# Mutating an antibody Fv against a bacterial CHRD domain protein

The target was a bacterial CHRD domain-containing protein. Its site consisted mostly of loops, together with two histidines on strands, and the binder was an antibody Fv.

Target sequence: MTVSLGQQNGSGESGSATLTKVGDRTKVVINLQSSSATAISQPAHIHKGSCAKLDPTPQYALTNVRVGKSTTTVNVKLDDLRKGSYAINVHKSMADLKTYVACGDIGSAKPSPSGGSGGYKY

Starting design: VH: EVKLVESGGGLGQPGGSLRLSCATSGFTLKDSMMNWARQPPGKALEWLGFITEPLYGETTEYSASVKGRFTISRDNSQGILYLQMNTLRAEDSATYYCARREDGIGSYWGQGTSVTVSS VL: DVLMTQTPLSLPVSLGDQASISCRFSQSLLYSDGSAFLEWYLQKSGQSPKLLIYKVSNRFSGVPDRFSGSGSGTDFTLKISRVEAEDLGVYYCFQALHEPFTFGGGTKLEIK

Co-folded model of the target and the binder:
């Protein structure tokens, strides 16, 4: 399945993630478009909730996005991600994890009940 | 007032170990990314590594010069940051600093603790 | 790999001179929003480093306005419009954008 990653916080970064079933695991491939930086390392995670209201506590770590790409096989079933309420979130840098730059809802993700102001819209 | 105080420096032997501490006050340690850096006498500053907040899994990264030999850890309840230095070498002789990053800004540094590794 | 070079290594000045210190990278470090985690520090003899400039161009609290920072993606500059005796010491640029984080080699600002 494909998840659209929309920019957050005026980042100018957007793209997509492809989620593929690999047995009982999920392969997540992020492709991120950026208007300027190619040398940056941007942390990425799967969070509970939706991009509108994320739980700031990451559930699954993804490899950092580098040169616009991240590839990770996470130990969770794709169907569990689809049935749950999860989003793919990309953080600005290891030095600024509290600022979000791209996010996309997995399936019909719902706002997290424990979600807070870990990210913001302008 | 934010304050960082390093301790535990002194003389080490090649191949030996030392543990440095960084006592923190004036902020909640668990909410901050923390860093270690060093400066050999008469030389440039060198970044050594970081440890992220517990929220992000306390993930560590290290410079190539110390990876596999040094370990950063934290005791968030006591407000103490640690640097465990194993397999000491003469080139590890330096002043060691802890530093806090808040909102992507490296605004606060300790005064440093000196380590000398004699052959 | 991103390479980082700070120049000059030594910068002799007279008090009241302008001074300029450069930090260069092999690749652009600007985000799409025009920001970067590039900092400038001053370390006076016997002291810990003190933050002067963060995010390329922002002066930290208490830093005089004679200090300014700028950058064009691969080139970043710290300028001192009128050097005072309290400005002498070693200046470092620092990037916290790409792992491993790195300091420049330092620039000693000294009286001739």
């Amino acid at each position: 399945m494909t998840v659209s990653l929309g920019q957050q916080n005026g980042s100018g970064e957007s793209g997509s993630a492809t989620l593929t079933k690999v047995g009982d695991r999920t392969k997540v491939v992020i492709n991120l478009q950026s208007s300027s930086a190619t040398a940056i390392s941007q942390p990425a995670h799967i969070h509970k909730g939706s991009c509108a209201k994320l739980d700031p506590t990451p559930q699954y770590a993804l490899t950092n996005v580098r040169v616009g790409k991240s590839t990770t096989t996470v130990n969770v079933k794709l169907d569990d991600l689809r049935k749950g309420s999860y989003a793919i979130n990309v953080h600005k840098s290891m030095a600024d994890l509290k600022t979000y730059v791209a996010c996309g809802d997995i399936g019909s993700a719902k706002p997290s009940p424990s979600g807070g102001s870990g990210g913001y819209k302008y | 007032e934010v304050k960082l105080v390093e301790s535990g420096g002194g003389l080490g032997q090649p191949g030996g170990s030392l543990r440095l501490s960084c006592a923190t006050s004036g902020f909640t340690l668990k909410d901050s990314m923390m860093n270690w850096a060093r400066q050999p006498p008469g030389k440039a500053l060198e970044w050594l590594g970081f440890i992220t907040e517990p929220l992000y899994g306390e993930t560590t990264e290290y410079s190539a010069s110390v990876k596999g030999r040094f370990t950063i850890s934290r005791d968030n309840s006591q407000g103490i940051l640690y640097l465990q230095m194993n397999t000491l070498r003469a080139e590890d002789s330096a002043t060691y600093y802890c530093a806090r990053r808040e909102d992507g800004i490296g605004s606060y540094w300790g005064q440093g603790t000196s380590v000398t590794v004699s052959s | 790999d991103v390479l980082m070079t700070q120049t000059p290594l030594s910068l002799p000045v007279s008090l009241g001179d302008q001074a300029s210190i450069s930090c260069r990278f092999s690749q652009s470090l600007l985000y799409s929003d025009g920001s970067a985690f590039l900092e400038w520090y001053l370390q006076k003899s016997g002291q810990s480093p003190k933050l002067l400039i963060y995010k390329v161009s922002n002066r930290f609290s208490g830093v005089p306005d004679r200090f300014s920072g700028s950058g064009s993606g691969t080139d970043f500059t710290l300028k001192i419009s009128r050097v005072e005796a309290e400005d002498l010491g070693v200046y470092y640029c620092f990037q916290a954008l790409h792992e491993p984080f790195t300091f420049g080699g330092g620039t000693k600002l000294e009286i001739k």

HC and LC mark heavy- and light-chain residues, numbered sequentially along each chain rather than by an antibody scheme. All structures and binding changes here were computed, and none was observed experimentally. Each mutant was built on the running best and compared with it.

## CDR-L1 and target K92

LC D33->F replaced an aspartate that formed a salt bridge with target K92. The mutant ranked lower. The phenyl ring lay against target N9, G10, S11, K92, T99 and V101, but the salt bridge was gone, as was the hydrogen bond from LC S35 to K92. The wider packing apparently did not make up for the lysine's lost polar partners.

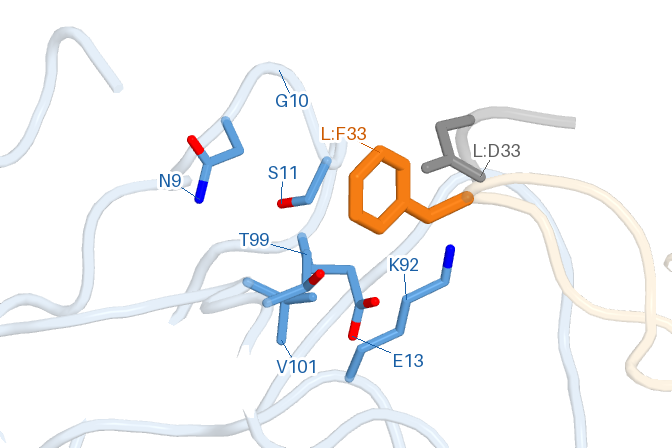
LC D33->F near target S11, K92 and V101, with the old side chain gray, the new one orange and target residues blue. These views use one predicted model apiece and draw its polar contacts as dashes; the description keeps to bonds found in a majority of the models.

LC Y31->F removed the hydroxyl from a tyrosine that packed against target I40 and K92 and hydrogen-bonded to the K92 backbone. This was a predicted gain, and the mutant became the running best. The ring kept both packing partners, while LC D33 gained a backbone hydrogen bond with target S11. Burying a hydroxyl means stripping away its water, and this one may not have repaid the cost.

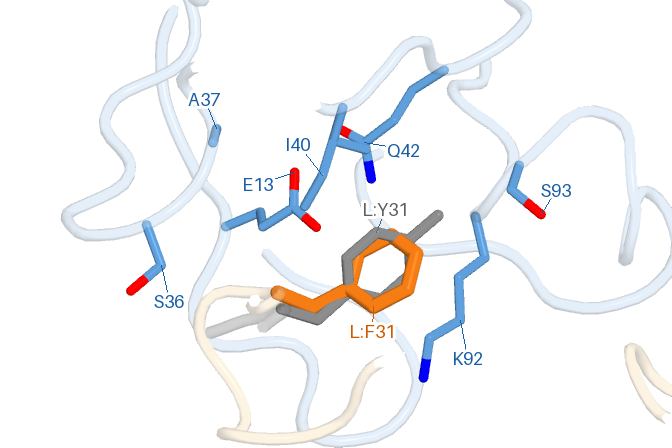
LC Y31->F among target I40, K92 and S93.

## The heavy chain and target residues 95–98

HC D103->S changed a CDR-H3 aspartate that now sat close to target D96. It was predicted to be beneficial and was carried forward. The serine only grazed target A95 and D96, so the benefit probably came from relieving repulsion between two negative charges.

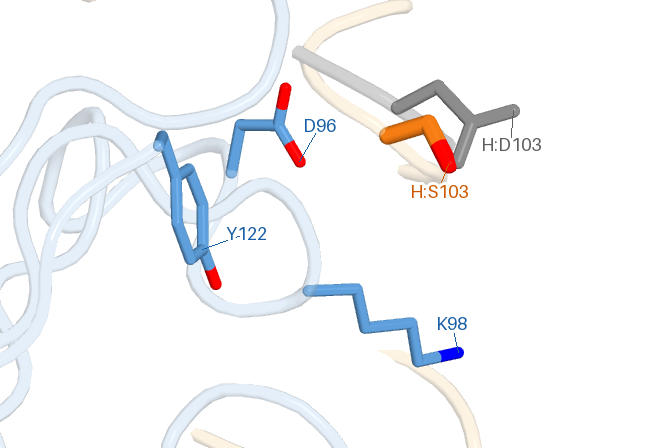
HC D103->S beside target D96 and K98.

HC D31->S altered a CDR-H1 residue whose backbone hydrogen-bonded to target K98. The change was predicted to be neutral and was not kept. Serine made the same bond, as expected for a main-chain contact.

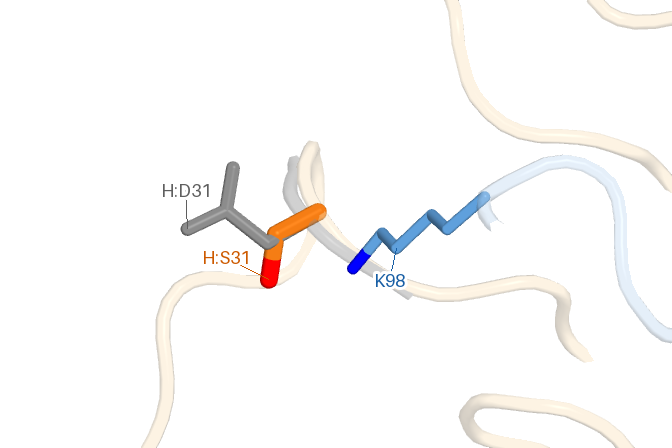
HC D31->S next to target K98.

## Contacts across both chains

HC Y56->F + LC D33->F changed two separate patches. The CDR-H2 tyrosine had packed against target P58, H91 and L97 and hydrogen-bonded to the L97 backbone, while the aspartate had contacted target S11 and paired with K92. The mutant ranked far lower, and no reliable bound arrangement emerged. LC D33->F had already been unfavorable on an earlier design, but the share due to the missing tyrosine hydroxyl could not be separated.

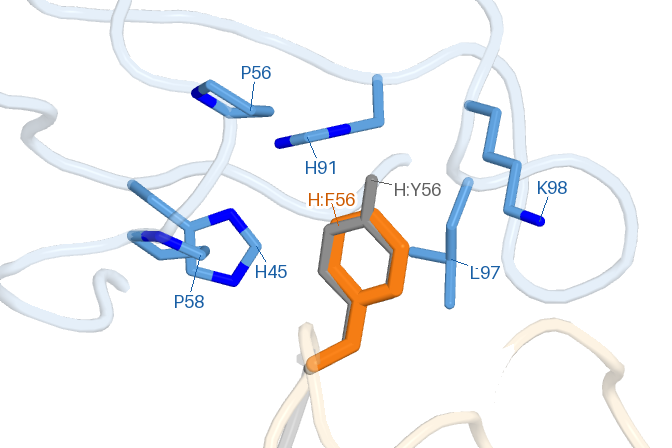
HC Y56->F near target P58, H91 and L97.

HC G104->H + LC Q27->V replaced a glycine that shared a backbone hydrogen bond with target A95 and a glutamine that rested against target A39. The result was a predicted loss. The histidine only brushed A95 and D96, the valine found no lasting partner, and a salt bridge between HC E102 and target K98 disappeared. A bulky side chain may have disturbed the close approach that glycine allowed, though either mutation could have been responsible.

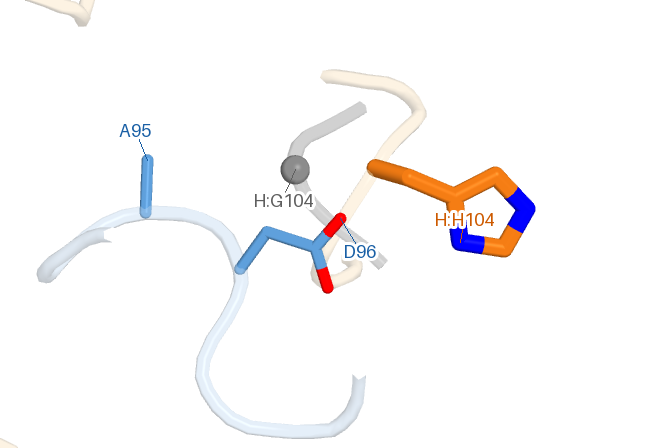
HC G104->H beside target A95 and D96.

LC F37->L + LC H98->V exchanged a phenylalanine lying against target K92, S93, A95 and D96 and a histidine touching target A39. The pair ranked higher, and both mutations entered the running best. The leucine touched only A95, and the valine made no consistent contact. Elsewhere, HC S103 gained a hydrogen bond to target D96 and LC S32 one to the backbone of target S35, while HC Y56 lost its bond to the target L97 backbone. Smaller side chains may have let the loops settle differently, but neither mutation was tested alone.

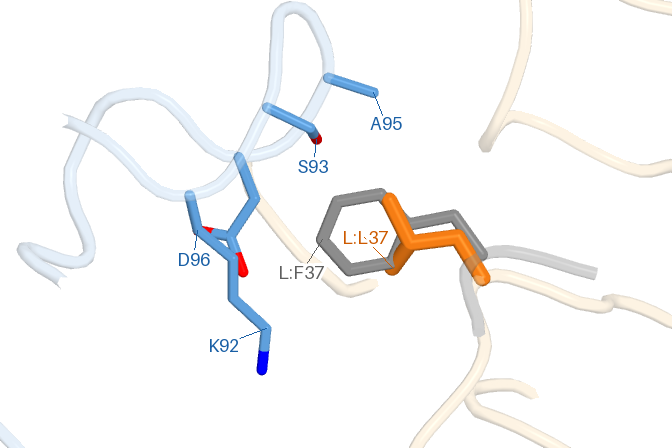
LC F37->L near target K92, S93, A95 and D96.

## CDR-H2 and the patch around target H91

HC Y56->T put a short, branched side chain in place of the ring that spanned target P58, H91 and L97. The predicted loss was large. Threonine touched target H45 and L97 but neither P58 nor H91, suggesting that it was too small to cover the patch.

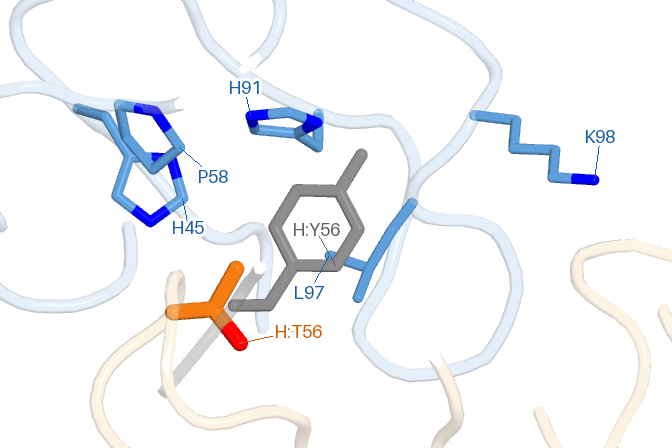
HC Y56->T among target H45, P58, H91 and L97.

HC Y56->K replaced the same ring with a long, positively charged chain. This mutant ranked far below the running best, and its position on the target could not be modelled with confidence. A flexible lysine plausibly offered a poor substitute for a flat ring against proline, histidine and leucine.

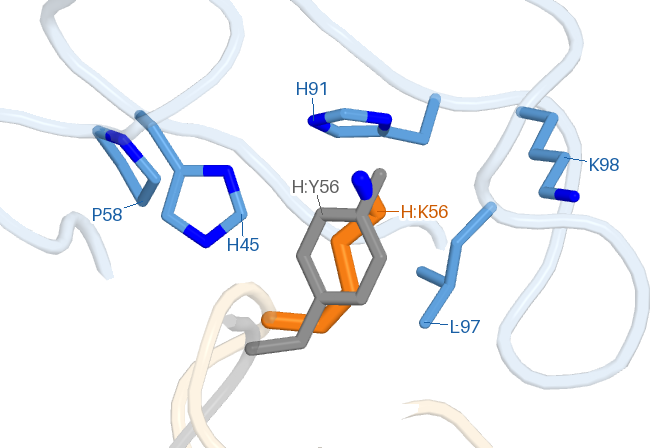
HC Y56->K near target P58, H91, L97 and K98.

## CDR-L1 and CDR-L3

LC S35->G removed a serine side chain that hydrogen-bonded to target K92. It was predicted to be strongly deleterious. Glycine still bonded to K92 through its backbone, but LC F31 lost contact with target S93, and LC S32 with target G12 and S34. The serine may have both held the lysine and steadied CDR-L1, which glycine would leave more flexible.

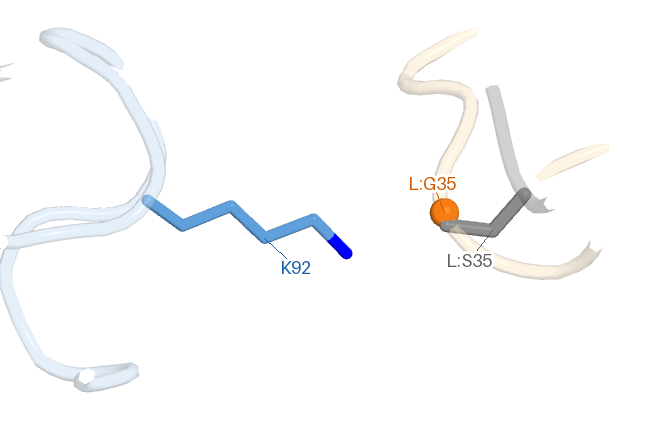
LC S35->G beside target K92.

LC F101->V shortened a CDR-L3 residue that packed against target A95. A large predicted loss followed. Valine had no stable contact with the target, and LC E99 lost its packing against target M94. The ring was probably needed to reach the small alanine and support the neighboring contact.

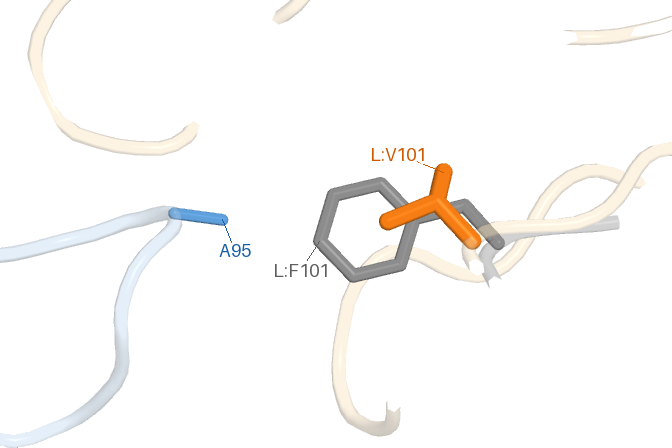
LC F101->V near target A95.

LC L97->T placed a smaller, more polar residue where leucine touched target I40. This mutant ranked higher and became the running best. Threonine kept the I40 contact and HC E102 gained a salt bridge with target K98, although HC S103 lost its contacts with target D96 and K98, and LC L37 its contact with A95. Leucine's bulk seemed unnecessary, but these mixed shifts did not clearly explain the gain.

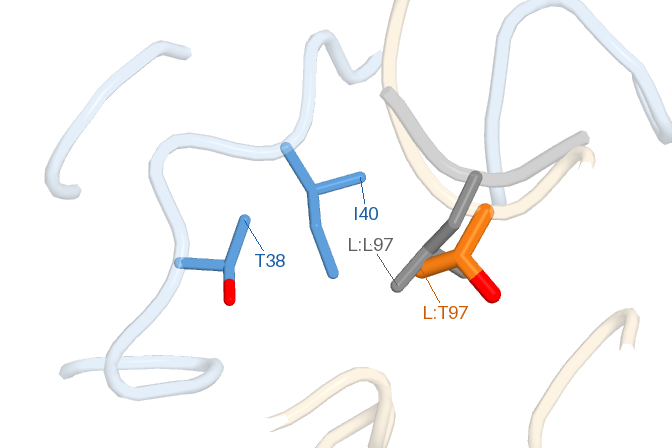
LC L97->T beside target T38 and I40.

## CDR-H2, CDR-H1 and LC S32

HC Y56->H + LC S32->H changed the tyrosine covering target P58, H91 and L97 and a serine that lay against target G12 and E13 and bonded to the backbone of target S35. Together they were predicted to be deleterious. HC H56 retained only L97. LC H32 touched target G12, E13 and S34 and bonded to the G12 backbone, while LC D33 lost its backbone bond to target S11. Reduced coverage at HC 56 would fit the threonine result, but the light-chain mutation may also have contributed.

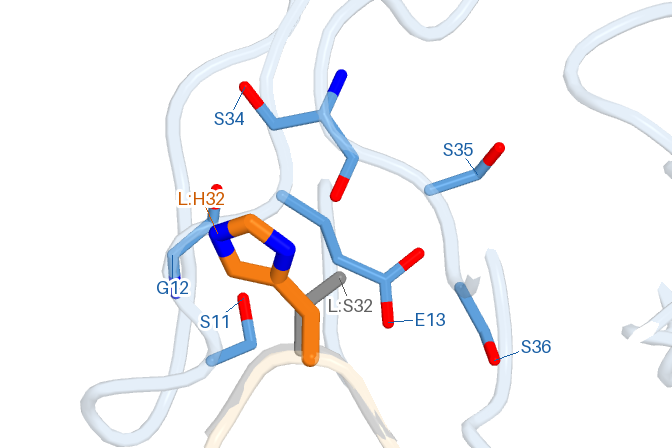
LC S32->H among target S11, G12, E13, S34 and S35.

HC F50->Y + LC S32->I added a hydroxyl to the ring against target M94 and made that same serine hydrophobic. The mutant ranked lower. The tyrosine still touched M94, and the isoleucine lay against target G12, E13, S34 and S35 without the serine's hydrogen bond. HC S103 gained hydrogen bonds, but heavy-chain contacts from T52 to target L97, T59 to M94 and E102 to K98 were lost. Isoleucine may have suited these polar loops poorly, though its effect was not isolated.

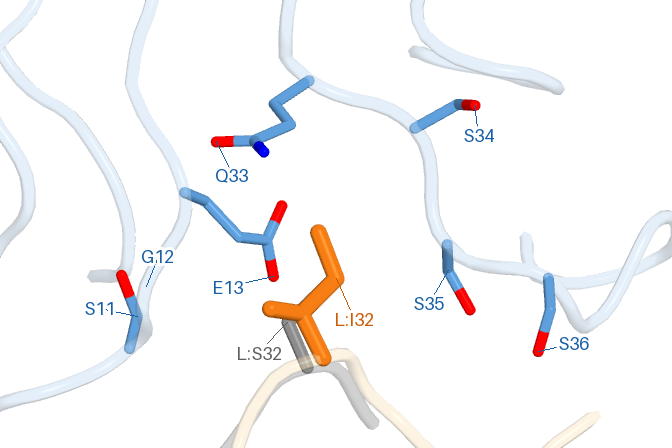
LC S32->I among target G12, E13, S34 and S35.

HC Y56->L offered an aliphatic side chain to the tyrosine's partners, target P58, H91 and L97. It gave a predicted loss. Leucine held P58 and L97 but missed H91, and the salt bridge from HC E102 to target K98 was lost. Keeping more of the hydrophobic packing may explain why the penalty was milder than with threonine or lysine.

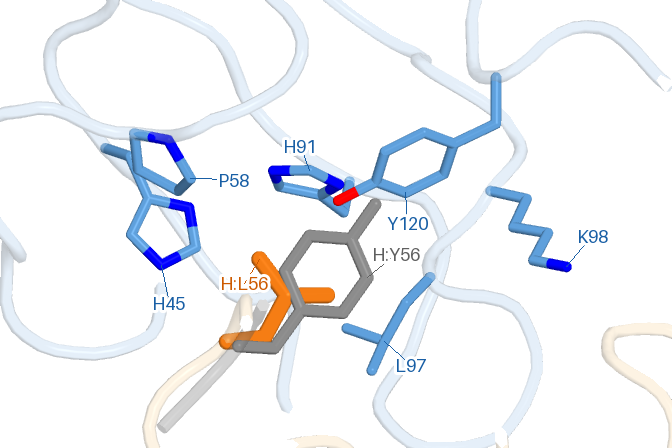
HC Y56->L near target P58, H91 and L97.

HC D31->S revisited, on the updated running best, the residue whose backbone bonded to target K98. The ranking was again essentially unchanged, and the mutation was not kept. The bond persisted, suggesting that the aspartate's charge contributed little.

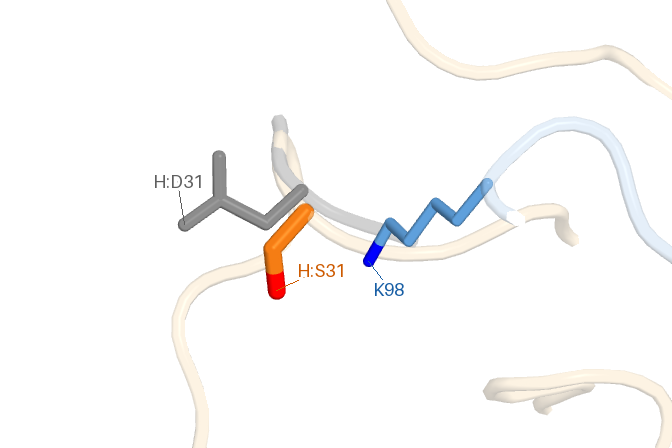
HC D31->S beside target K98.

## What the predictions favor at this site

The best design overall carried HC D103->S + LC Y31->F + LC F37->L + LC L97->T + LC H98->V. It ranked far above the starting design, and its interface was modelled with confidence.

Final design: VH: EVKLVESGGGLGQPGGSLRLSCATSGFTLKDSMMNWARQPPGKALEWLGFITEPLYGETTEYSASVKGRFTISRDNSQGILYLQMNTLRAEDSATYYCARRESGIGSYWGQGTSVTVSS VL: DVLMTQTPLSLPVSLGDQASISCRFSQSLLFSDGSALLEWYLQKSGQSPKLLIYKVSNRFSGVPDRFSGSGSGTDFTLKISRVEAEDLGVYYCFQATVEPFTFGGGTKLEIK

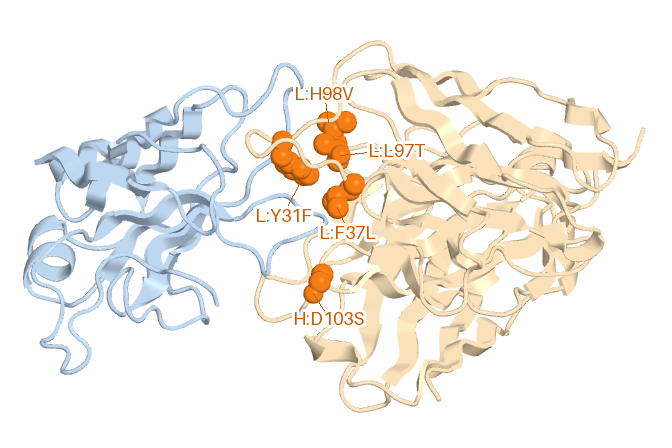
The whole final complex, with the target pale blue, the binder pale orange and side chains that differ from the start shown as orange spheres.

The predictions favored aromatic rings at three positions: tyrosine at HC 56 across target P58, H91 and L97, phenylalanine at LC 101 against target A95, and phenylalanine rather than tyrosine at LC 31 against target I40 and K92. Target K92 was best served by keeping its polar partners, LC D33 and LC S35. Near target D96, a small neutral residue at HC 103 was preferred to an acid.

Threonine sufficed at LC 97, and LC L37 and LC V98 were favored as a pair. HC 31 accepted aspartate or serine. On weaker evidence from double mutants, the predictions also favored retaining HC F50, HC G104, LC Q27 and LC S32.

The changes to avoid were shrinking the rings at HC 56 or LC 101, putting lysine at HC 56, placing a negative charge beside target D96, and taking polar side chains away from target K92 at LC 33 or LC 35, even in exchange for more packing.